Mutating an antibody against quinol monooxygenase YgiN

The starting design is an antibody Fv that sits across the helices, strands and a loop of its target, the quinol monooxygenase YgiN from Bacteroidota (possibly one domain of it). Residues are numbered sequentially along each chain, not by an antibody convention.

Target: MKAVKVTYTVAREFAEKNNQNIQAFLEEVKAIGDHGMRYHVFLAEDGKTFTHLSIYNNDASQKRFLALKTFLTFQQQRDENLESEPRIEALNLLHTSHAVFN

Starting design: VH: QVQLVQSGAEVKKPGSSVKVSCKASGGSLTDYQVGWVRQAPGQGLEWVGSVIPVLDLTNYARKFQGRVTITADKSSNIAYMELTSLRFEDTAVYYCAREPNPYNPRRRGRRRDGAYVWGQGTTVTVSS VL: QSALTQPPSASGSPGQSVTISCTGTYNDFRDFDFVSWYQQHAGKVPKLMIFEVSKRPSGVPDRFSGSKSGNTASLTVSGLQAEDEADYYCSSYDFSLSISVFGGGTKLTVL

In silico complex, binder last:
């Protein structure tokens, strides 16, 4: 089981489009059904700093997500509108109050 | 000025294993893709596999699946490739290479060619 | 089964231009700018000549240029010189398989 945290800031005028692109790739994730991932996106008070927290049950689930066309489109457009480079952190899941999967 | 320095040449018998190291200095491996590429005598470049340490993500060419293990030690800034069940056709120069992380490319127009760095190569000879 | 197809050889006389092609098996190049070209002289480590389709690293002469159209990337060497005689490899990342891919290489001969 693996977790990844990504934090980045986009230009203010791009923030709403970035949100729409996130909605698009999460709609594709939902359409696939049970896929061994939990994906959460948070917006900071400044309205332009995003944090993505993802948890995957295995490497195959992570690779399947990273290959989604809507996700790759989101990345490409976000990367053209960054105020700062994304910070990526691999995390170890230590404890949960409830089961993450099934 | 990032440099990748690989471990020295190895002579191995068929059926044994080799573990090649790749140490980075002057920069980090953590946020990059670290690939392993080999070249048999008189042959072209062949991708073996890679690790993206920040994502804890490894991939192997189908040809090597089950025989290769690629790891990275983020604290020591060293990547490793271990190849098992060596055969005569595994005789090659093995390169490590640092490349941009395809899932976190630098901002366009701010990318630096310094993200691409190759090690000097490690000659592995499989001989009886 | 991703593959990048290059011609096995190319040649030209000094001062001429030569173009080496690199064609993907699927839509590898259409959506993303991750094509690199490497030059390798015999017994040497590969040297990056082009990254992100068309960008040149510091110290690479501007007579080396890169482009793409559809699923084919191209390396053009203009003003061909004797020292350009080498093997040339294209490389890209296959997002559907999460792997890197190299072309088979092209031996460029300067006549």
């Amino acid at each position: 089981m693996k977790a990844v945290k990504v934090t980045y800031t986009v230009a203010r005028e791009f923030a709403e489009k970035n949100n729409q692109n996130i909605q698009a790739f999460l709609e594709e994730v939902k359409a696939i059904g049970d896929h061994g991932m939990r994906y959460h996106v948070f917006l900071a008070e400044d309205g332009k700093t995003f944090t993505h927290l993802s948890i995957y049950n295995n490497d195959a689930s992570q690779k399947r997500f990273l290959a989604l066309k809507t996700f790759l489109t989101f990345q490409q457009q976000r990367d053209e509108n960054l105020e700062s480079e994304p910070r990526i952190e691999a995390l170890n899941l230590l404890h949960t109050s409830h089961a993450v999967f099934n | 000025q990032v440099q990748l320095v690989q471990s020295g040449a190895e002579v191995k018998k068929p059926g044994s294993s080799v573990k090649v190291s790749c140490k980075a200095s002057g920069g980090s491996l953590t946020d990059y893709q670290v690939g392993w590429v080999r070249q048999a005598p008189g042959q072209g470049l062949e991708w073996v596999g890679s690790v993206i340490p920040v994502l804890d993500l490894t991939n192997y060419a189908r040809k090597f699946q089950g025989r290769v293990t690629i790891t990275a030690d983020k604290s020591s800034n060293i990547a490793y490739m271990e190849l098992t069940s060596l055969r005569f056709e595994d005789t090659a120069v093995y390169y490590c290479a640092r490349e941009p992380n395809p899932y976190n490319p630098r901002r366009r127009g701010r990318r630096r060619d310094g993200a691409y760095v190759w090690g000097q190569g490690t000659t592995v000879t499989v001989s009886s | 089964q991703s593959a990048l197809t290059q011609p096995p050889s190319a040649s030209g006389s000094p001062g001429q231009s030569v173009t080496i092609s690199c064609t993907g098996t699927y839509n590898d190049f259409r959506d993303f700018d991750f094509v690199s070209w490497y030059q390798q002289h015999a017994g040497k480590v590969p040297k990056l000549m082009i990254f992100e389709v068309s960008k040149r690293p510091s110290g690479v002469p501007d007579r080396f240029s890169g482009s793409k159209s559809g699923n084919t990337a191209s390396l053009t060497v203009s003003g061909l010189q004797a020292e350009d005689e080498a093997d040339y490899y294209c490389s890209s990342y296959d997002f559907s398989l999460s792997i890197s891919v190299f072309g088979g290489g092209t031996k460029l001969t300067v006549l």

The heavy chain makes most of the contacts. Its CDR-H2 lies against target Lys2, Val4 and Ile88 in the strands and hydrogen bonds to Lys63 in a helix. CDR-H3 spans from target Leu66 and Gln75 to Glu85, Pro86 and Ile88, while light Phe95 rests on target Leu72.

All structures and effects on binding described here are computed, not measured. Each mutant is built on and compared with the template, the best design so far, which is initially the starting design.

The first mutant changes light serine 98, a CDR-L3 residue that grazes target Lys63, to leucine. Predicted binding is essentially unchanged, and the template stays. The leucine packs against target Lys63 and Leu66, so added contact here does not necessarily pay.

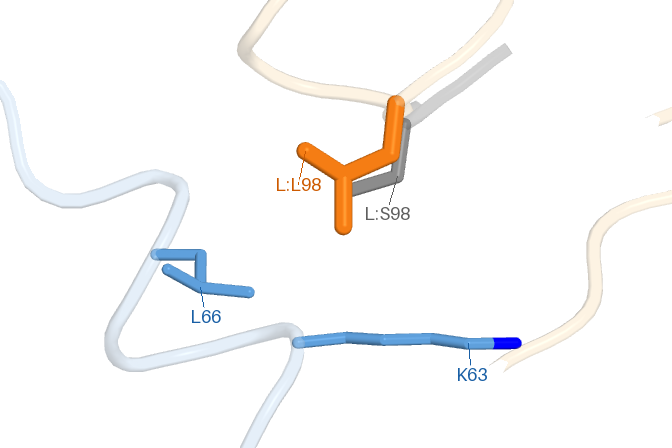
Light serine 98 to leucine beside target Lys63 and Leu66, with the old side chain gray, the new one orange and target residues blue. In every panel, a dashed line is a polar contact in that particular model; the text counts only contacts that most of the models share.

Next, light serine 98 to aspartate is paired with heavy asparagine 59 to glutamine. The asparagine, in CDR-H2, hydrogen bonds to target Lys63. The modelled interface deteriorates, and both mutations are dropped. Asp98 lies against the lysine, but Gln59 loses the hydrogen bond, and heavy Asn104 leaves target Ile88. Glutamine may be too long for that bond, although either mutation could be responsible.

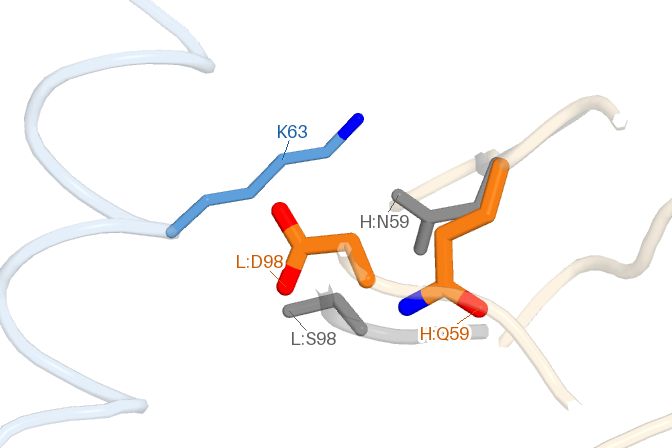
Light serine 98 to aspartate and heavy asparagine 59 to glutamine, with target Lys63.

Heavy arginine 107 to tryptophan replaces a CDR-H3 residue that brushes target Asp79 and Glu85. The mutant is neither superior nor inferior by the score and is set aside. Tryptophan just reaches Glu85, while heavy Pro105 settles against target Asp79. Despite the acidic neighbors, the arginine's charge appears dispensable.

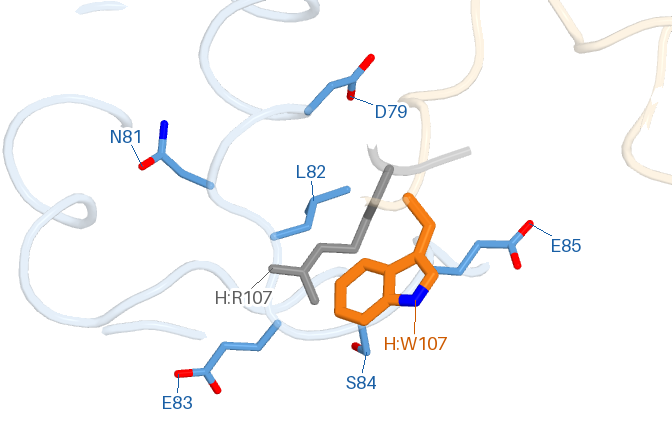
Heavy arginine 107 to tryptophan beside the target stretch of Asp79 and Asn81 to Glu85.

Heavy arginine 107 to phenylalanine is then combined with light serine 96 to glutamate, at a CDR-L3 site in slight contact with target Ala67. The pair is predicted to impair binding and is discarded. The antibody shifts, and neither new residue holds a steady contact. Since position 107 tolerates tryptophan, the glutamate is the likelier cause, though it is not tested alone.

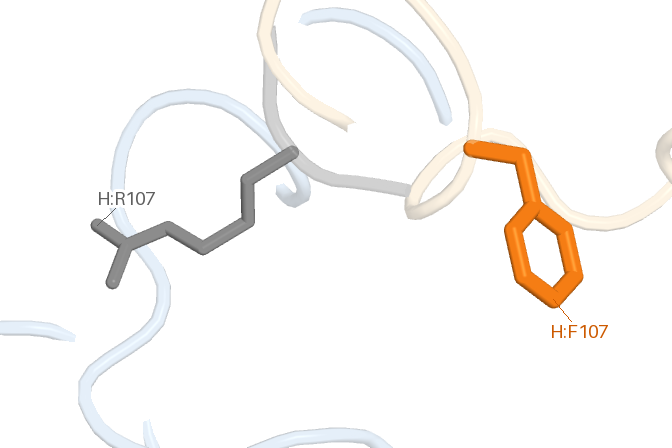
Heavy arginine 107 to phenylalanine, with the old binder laid onto the new pose and no target residue close enough to draw.

Light serine 96 to tryptophan alters the same neighbor of target Ala67 by itself. This mutant is expected to be a much weaker binder and is rejected. It has no reliably modelled placement on the target, perhaps because the large ring cannot fit beside the helix.

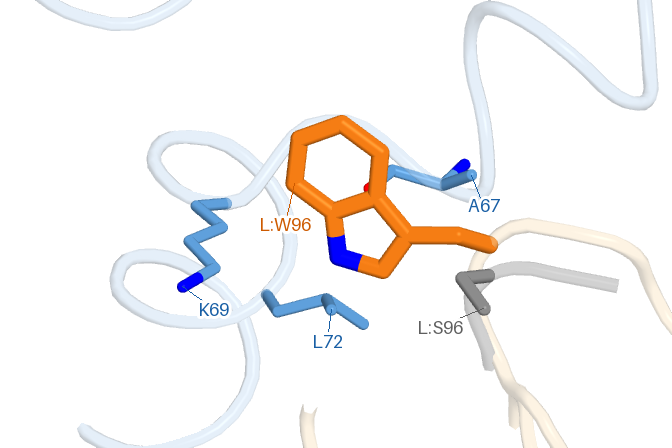
Light serine 96 to tryptophan, with target Ala67, Lys69 and Leu72.

In CDR-H1, heavy aspartate 31, which has no stable target contact, is changed to asparagine. The mutation is predicted to improve binding, and the mutant becomes the template. Asn31 lightly touches target Ile88, and light Phe32 gains contact with target Gln76. A neutral amide may suit the edge of this hydrophobic patch better than a carboxylate, which is costly to strip of water.

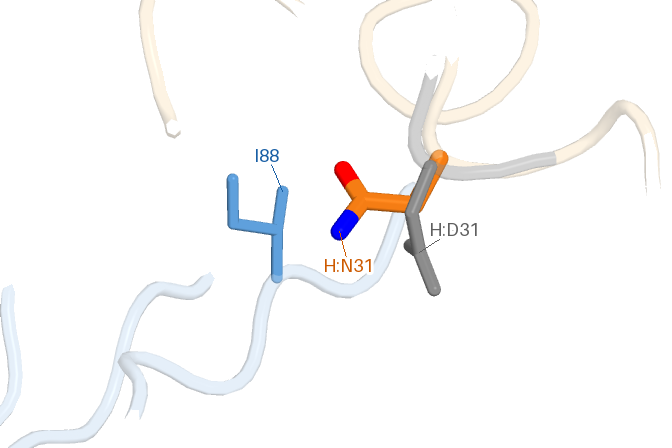
Heavy aspartate 31 to asparagine near target Ile88.

The next mutant joins heavy tyrosine 103 to arginine with light serine 96 to asparagine. The CDR-H3 tyrosine packs on target Leu66, and the serine skims target Ala67. The modelled interface is about as good as before, so the template is retained. Arg103 keeps the packing and hydrogen bonds to the backbone of Leu66, while Asn96 grazes target Ala67 and Leu72. Heavy Val54 and Pro102 gain contacts, but a salt bridge from light Asp31 to target Lys69 disappears. Gains and losses may cancel.

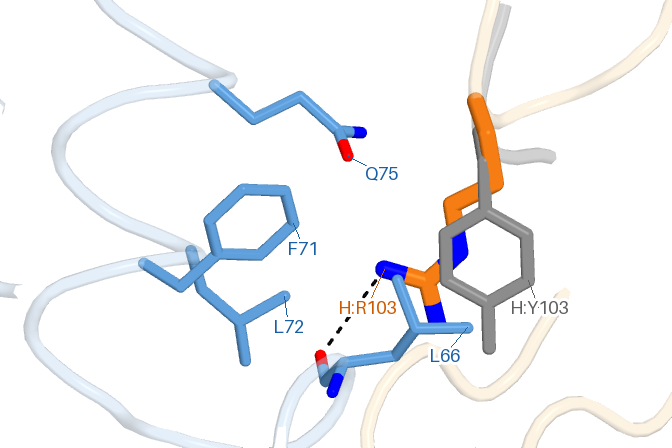
Heavy tyrosine 103 to arginine among target Leu66, Phe71, Leu72 and Gln75.

Light serine 100 to tyrosine affects a CDR-L3 position without steady target contact. It is predicted to destabilize the complex severely and is not kept. The tyrosine finds no partner either, and packing is lost between heavy Asp56 and target Lys2 and between light Phe32 and target Gln76. The effect seems indirect, possibly from a bulky ring disturbing the antibody's own loops.

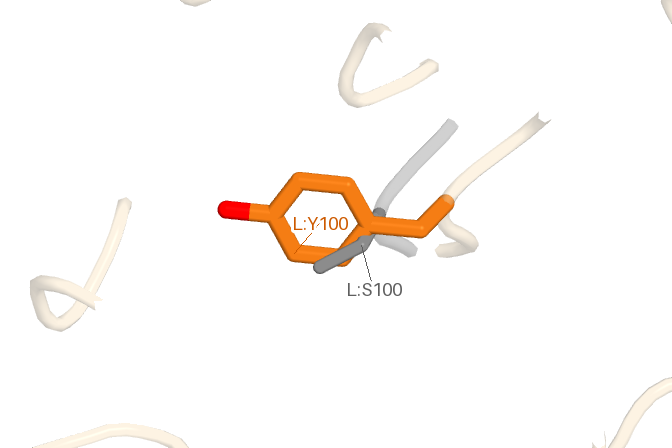
Light serine 100 to tyrosine, with no target residue close enough to draw.

Heavy leucine 57 to glutamate comes together with heavy proline 105 to arginine. The leucine, in CDR-H2, lies against target Lys63, and the proline, in CDR-H3, brushes target Asp79. The mutant is far inferior by the score and is abandoned. No trustworthy binding arrangement emerges, although each new charge is opposite to its target neighbor's. Lost hydrophobic packing or lost loop rigidity could explain this, but the two cannot be separated.

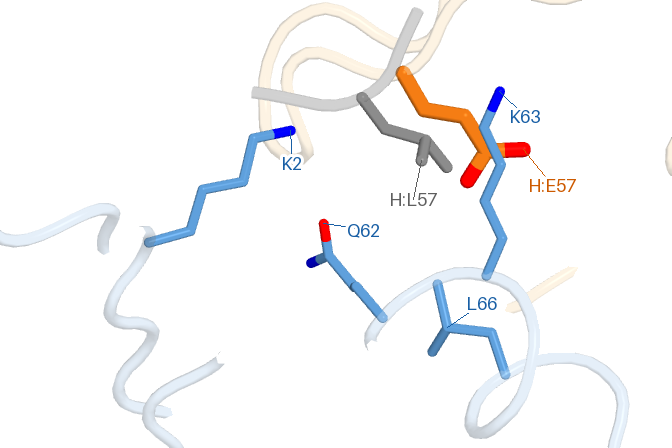
Heavy leucine 57 to glutamate, with target Lys2, Gln62, Lys63 and Leu66.

Light phenylalanine 95, the CDR-L3 residue resting on target Leu72, is changed to isoleucine. A weaker binder is expected, and phenylalanine stays. Isoleucine still packs on Leu72, but heavy Leu55 loses a backbone hydrogen bond to target Gln62, and the Asp56 and Phe32 contacts just described go too. The larger, flat ring may help seat the whole antibody.

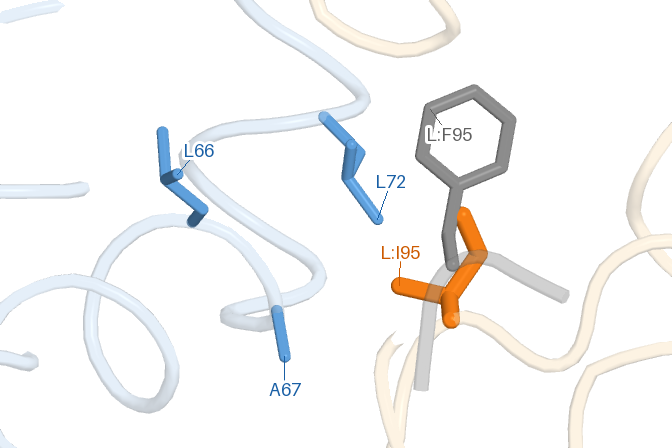
Light phenylalanine 95 to isoleucine beside target Leu66, Ala67 and Leu72.

Light aspartate 31 to leucine replaces the CDR-L1 residue that forms the salt bridge with target Lys69. The modelled interface improves, making this the new template. Leu31 has no steady target contact, but light Phe29 and Arg30 now pack on target Leu72, while light Phe32 leaves Leu72 and Gln76. The loop apparently rearranges, and its new fit may outweigh the salt bridge.

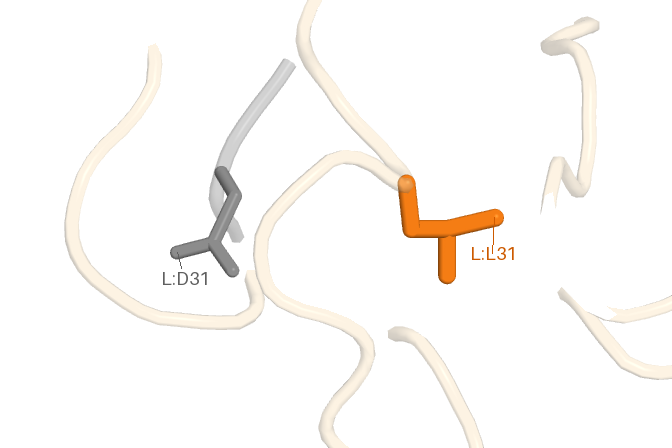
Light aspartate 31 to leucine, with the old binder laid onto the new pose and no target residue close enough to draw.

Within CDR-H3, heavy asparagine 104 to leucine accompanies heavy arginine 107 to serine. The asparagine packs on target Pro86 and Ile88, and the arginine only grazes target Glu85. Together the mutations are predicted to stabilize the complex, and both enter the template. Leu104 keeps the same partners, while Ser107 makes no lasting contact. Leucine plausibly matches these nonpolar residues better than an amide does, but neither mutation can be credited alone.

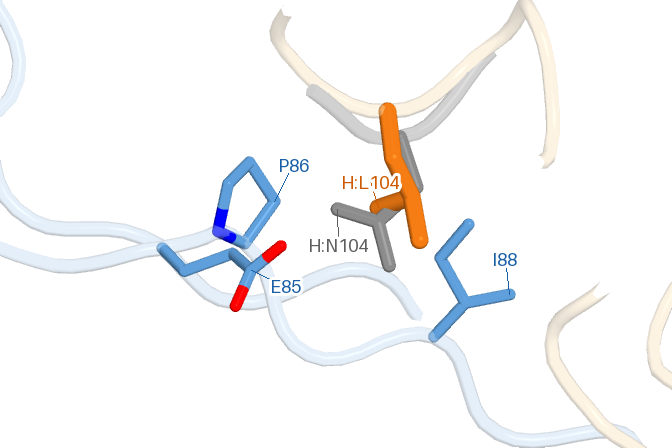
Heavy asparagine 104 to leucine, with target Glu85, Pro86 and Ile88.

Heavy glutamine 33 to leucine in CDR-H1 and heavy isoleucine 52 to valine in CDR-H2 alter residues with no steady hold on the target. Predicted binding hardly moves, and neither is adopted. The new residues also stay clear of the target. Heavy Asn59 loses its hydrogen bond to target Lys63, which suggests that this bond is not essential.

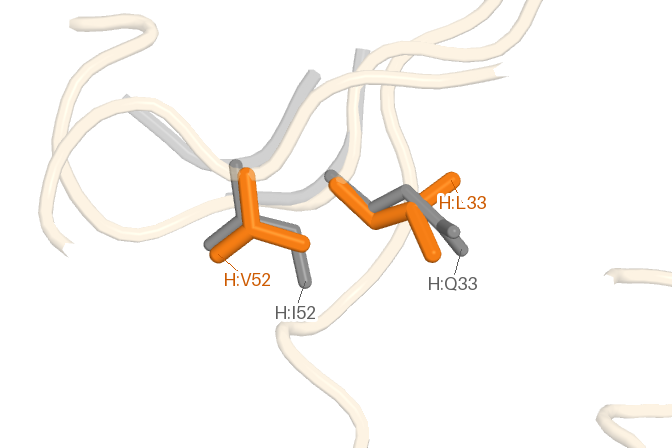
Heavy glutamine 33 to leucine and heavy isoleucine 52 to valine, with no target residue close enough to draw.

Heavy asparagine 101, a CDR-H3 residue just touching target Ile88, is changed to alanine. The mutation is predicted to impair binding and is dropped. Alanine loses that contact and the antibody shifts. Heavy Tyr103 reaches target Leu72 and heavy Pro105 reaches target Val6 and Arg78, but CDR-H2 gives up contacts with target Lys2, Gln62 and Leu66. The asparagine may hold CDR-H3 in a shape that lets both loops engage.

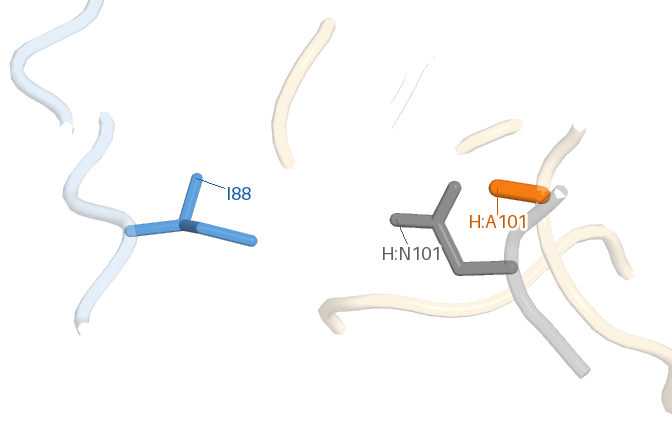
Heavy asparagine 101 to alanine near target Ile88.

Light serine 96 to asparagine is now tested alone, with the serine still skimming target Ala67. The modelled interface neither improves nor deteriorates, and serine remains. Asparagine makes the same faint contact, consistent with a site that accepts small polar residues.

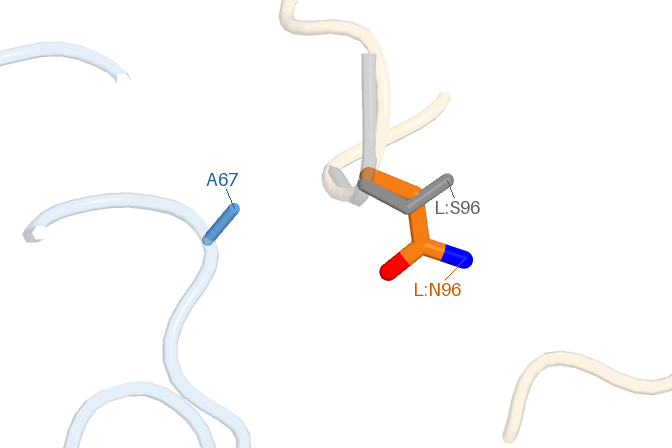
Light serine 96 to asparagine beside target Ala67.

Heavy proline 102 to alanine changes a CDR-H3 residue that brushes target Gln75. The modelled interface deteriorates sharply, and the proline is retained. Alanine has no steady contact. Heavy Leu57 picks up target Asp59, but CDR-H2 again loses contacts with target Lys2, Gln62 and Leu66. Proline restricts the backbone, so its likely role is to shape the loop.

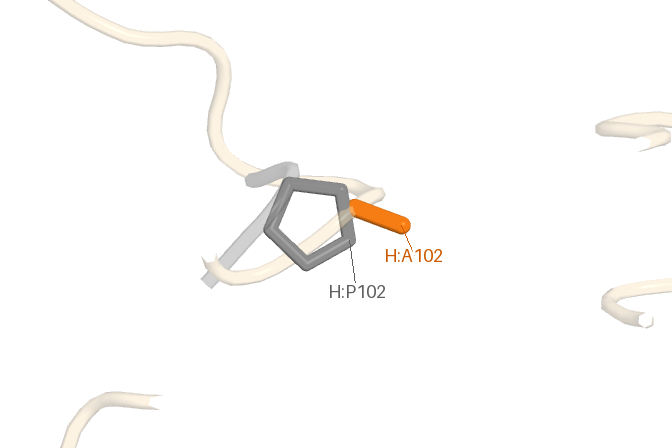
Heavy proline 102 to alanine, with no target residue close enough to draw.

The best design overall carries heavy aspartate 31 to asparagine, asparagine 104 to leucine and arginine 107 to serine, together with light aspartate 31 to leucine. It is expected to be a much stronger binder than the starting design, and its interface is modelled with confidence.

Final design: VH: QVQLVQSGAEVKKPGSSVKVSCKASGGSLTNYQVGWVRQAPGQGLEWVGSVIPVLDLTNYARKFQGRVTITADKSSNIAYMELTSLRFEDTAVYYCAREPNPYLPRSRGRRRDGAYVWGQGTTVTVSS VL: QSALTQPPSASGSPGQSVTISCTGTYNDFRLFDFVSWYQQHAGKVPKLMIFEVSKRPSGVPDRFSGSKSGNTASLTVSGLQAEDEADYYCSSYDFSLSISVFGGGTKLTVL

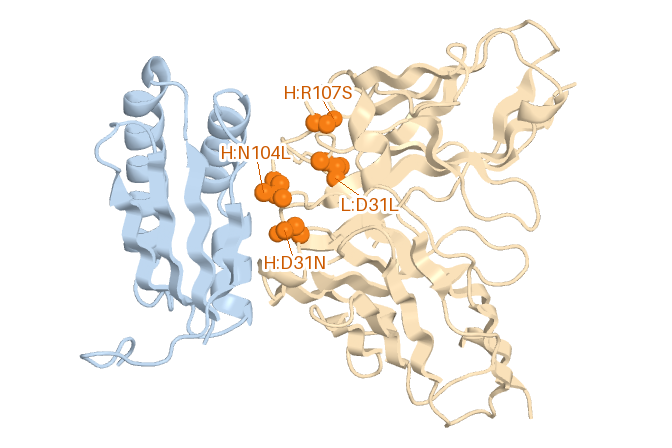
The whole final complex, with the target pale blue, the binder pale orange and side chains that differ from the start as orange spheres.

Against this target, the predictions favor nonpolar packing bordered by hydrogen bonds. Heavy Val54, Leu55 and Leu57 cover target Ile88, Val4, Lys63 and Leu66, while the CDR-H2 backbone bonds to target Lys2, Gln62 and Lys63. Heavy position 103 suits a large side chain against target Leu66, tyrosine or apparently arginine. Heavy Leu104 and Pro105 offer nonpolar surface to target Leu82, Pro86 and Ile88, and heavy Arg108 bonds to the backbone of target Asp79. Target Leu72 takes the aromatic rings of light Phe29 and Phe95, with light Arg30 and Asp33 supplying hydrogen bonds around target Gln75 and Gln76.

The predictions also favor neutral residues over aspartate at position 31 of both chains, small polar residues at light 96 and 100, and keeping heavy Asn101 and Pro102, which seem to shape CDR-H3. They argue against bulky rings at light 96 or 100, against trading light Phe95 for isoleucine, and against replacing heavy Leu57 and Pro105 together with charged residues, however complementary the nearby target charges look.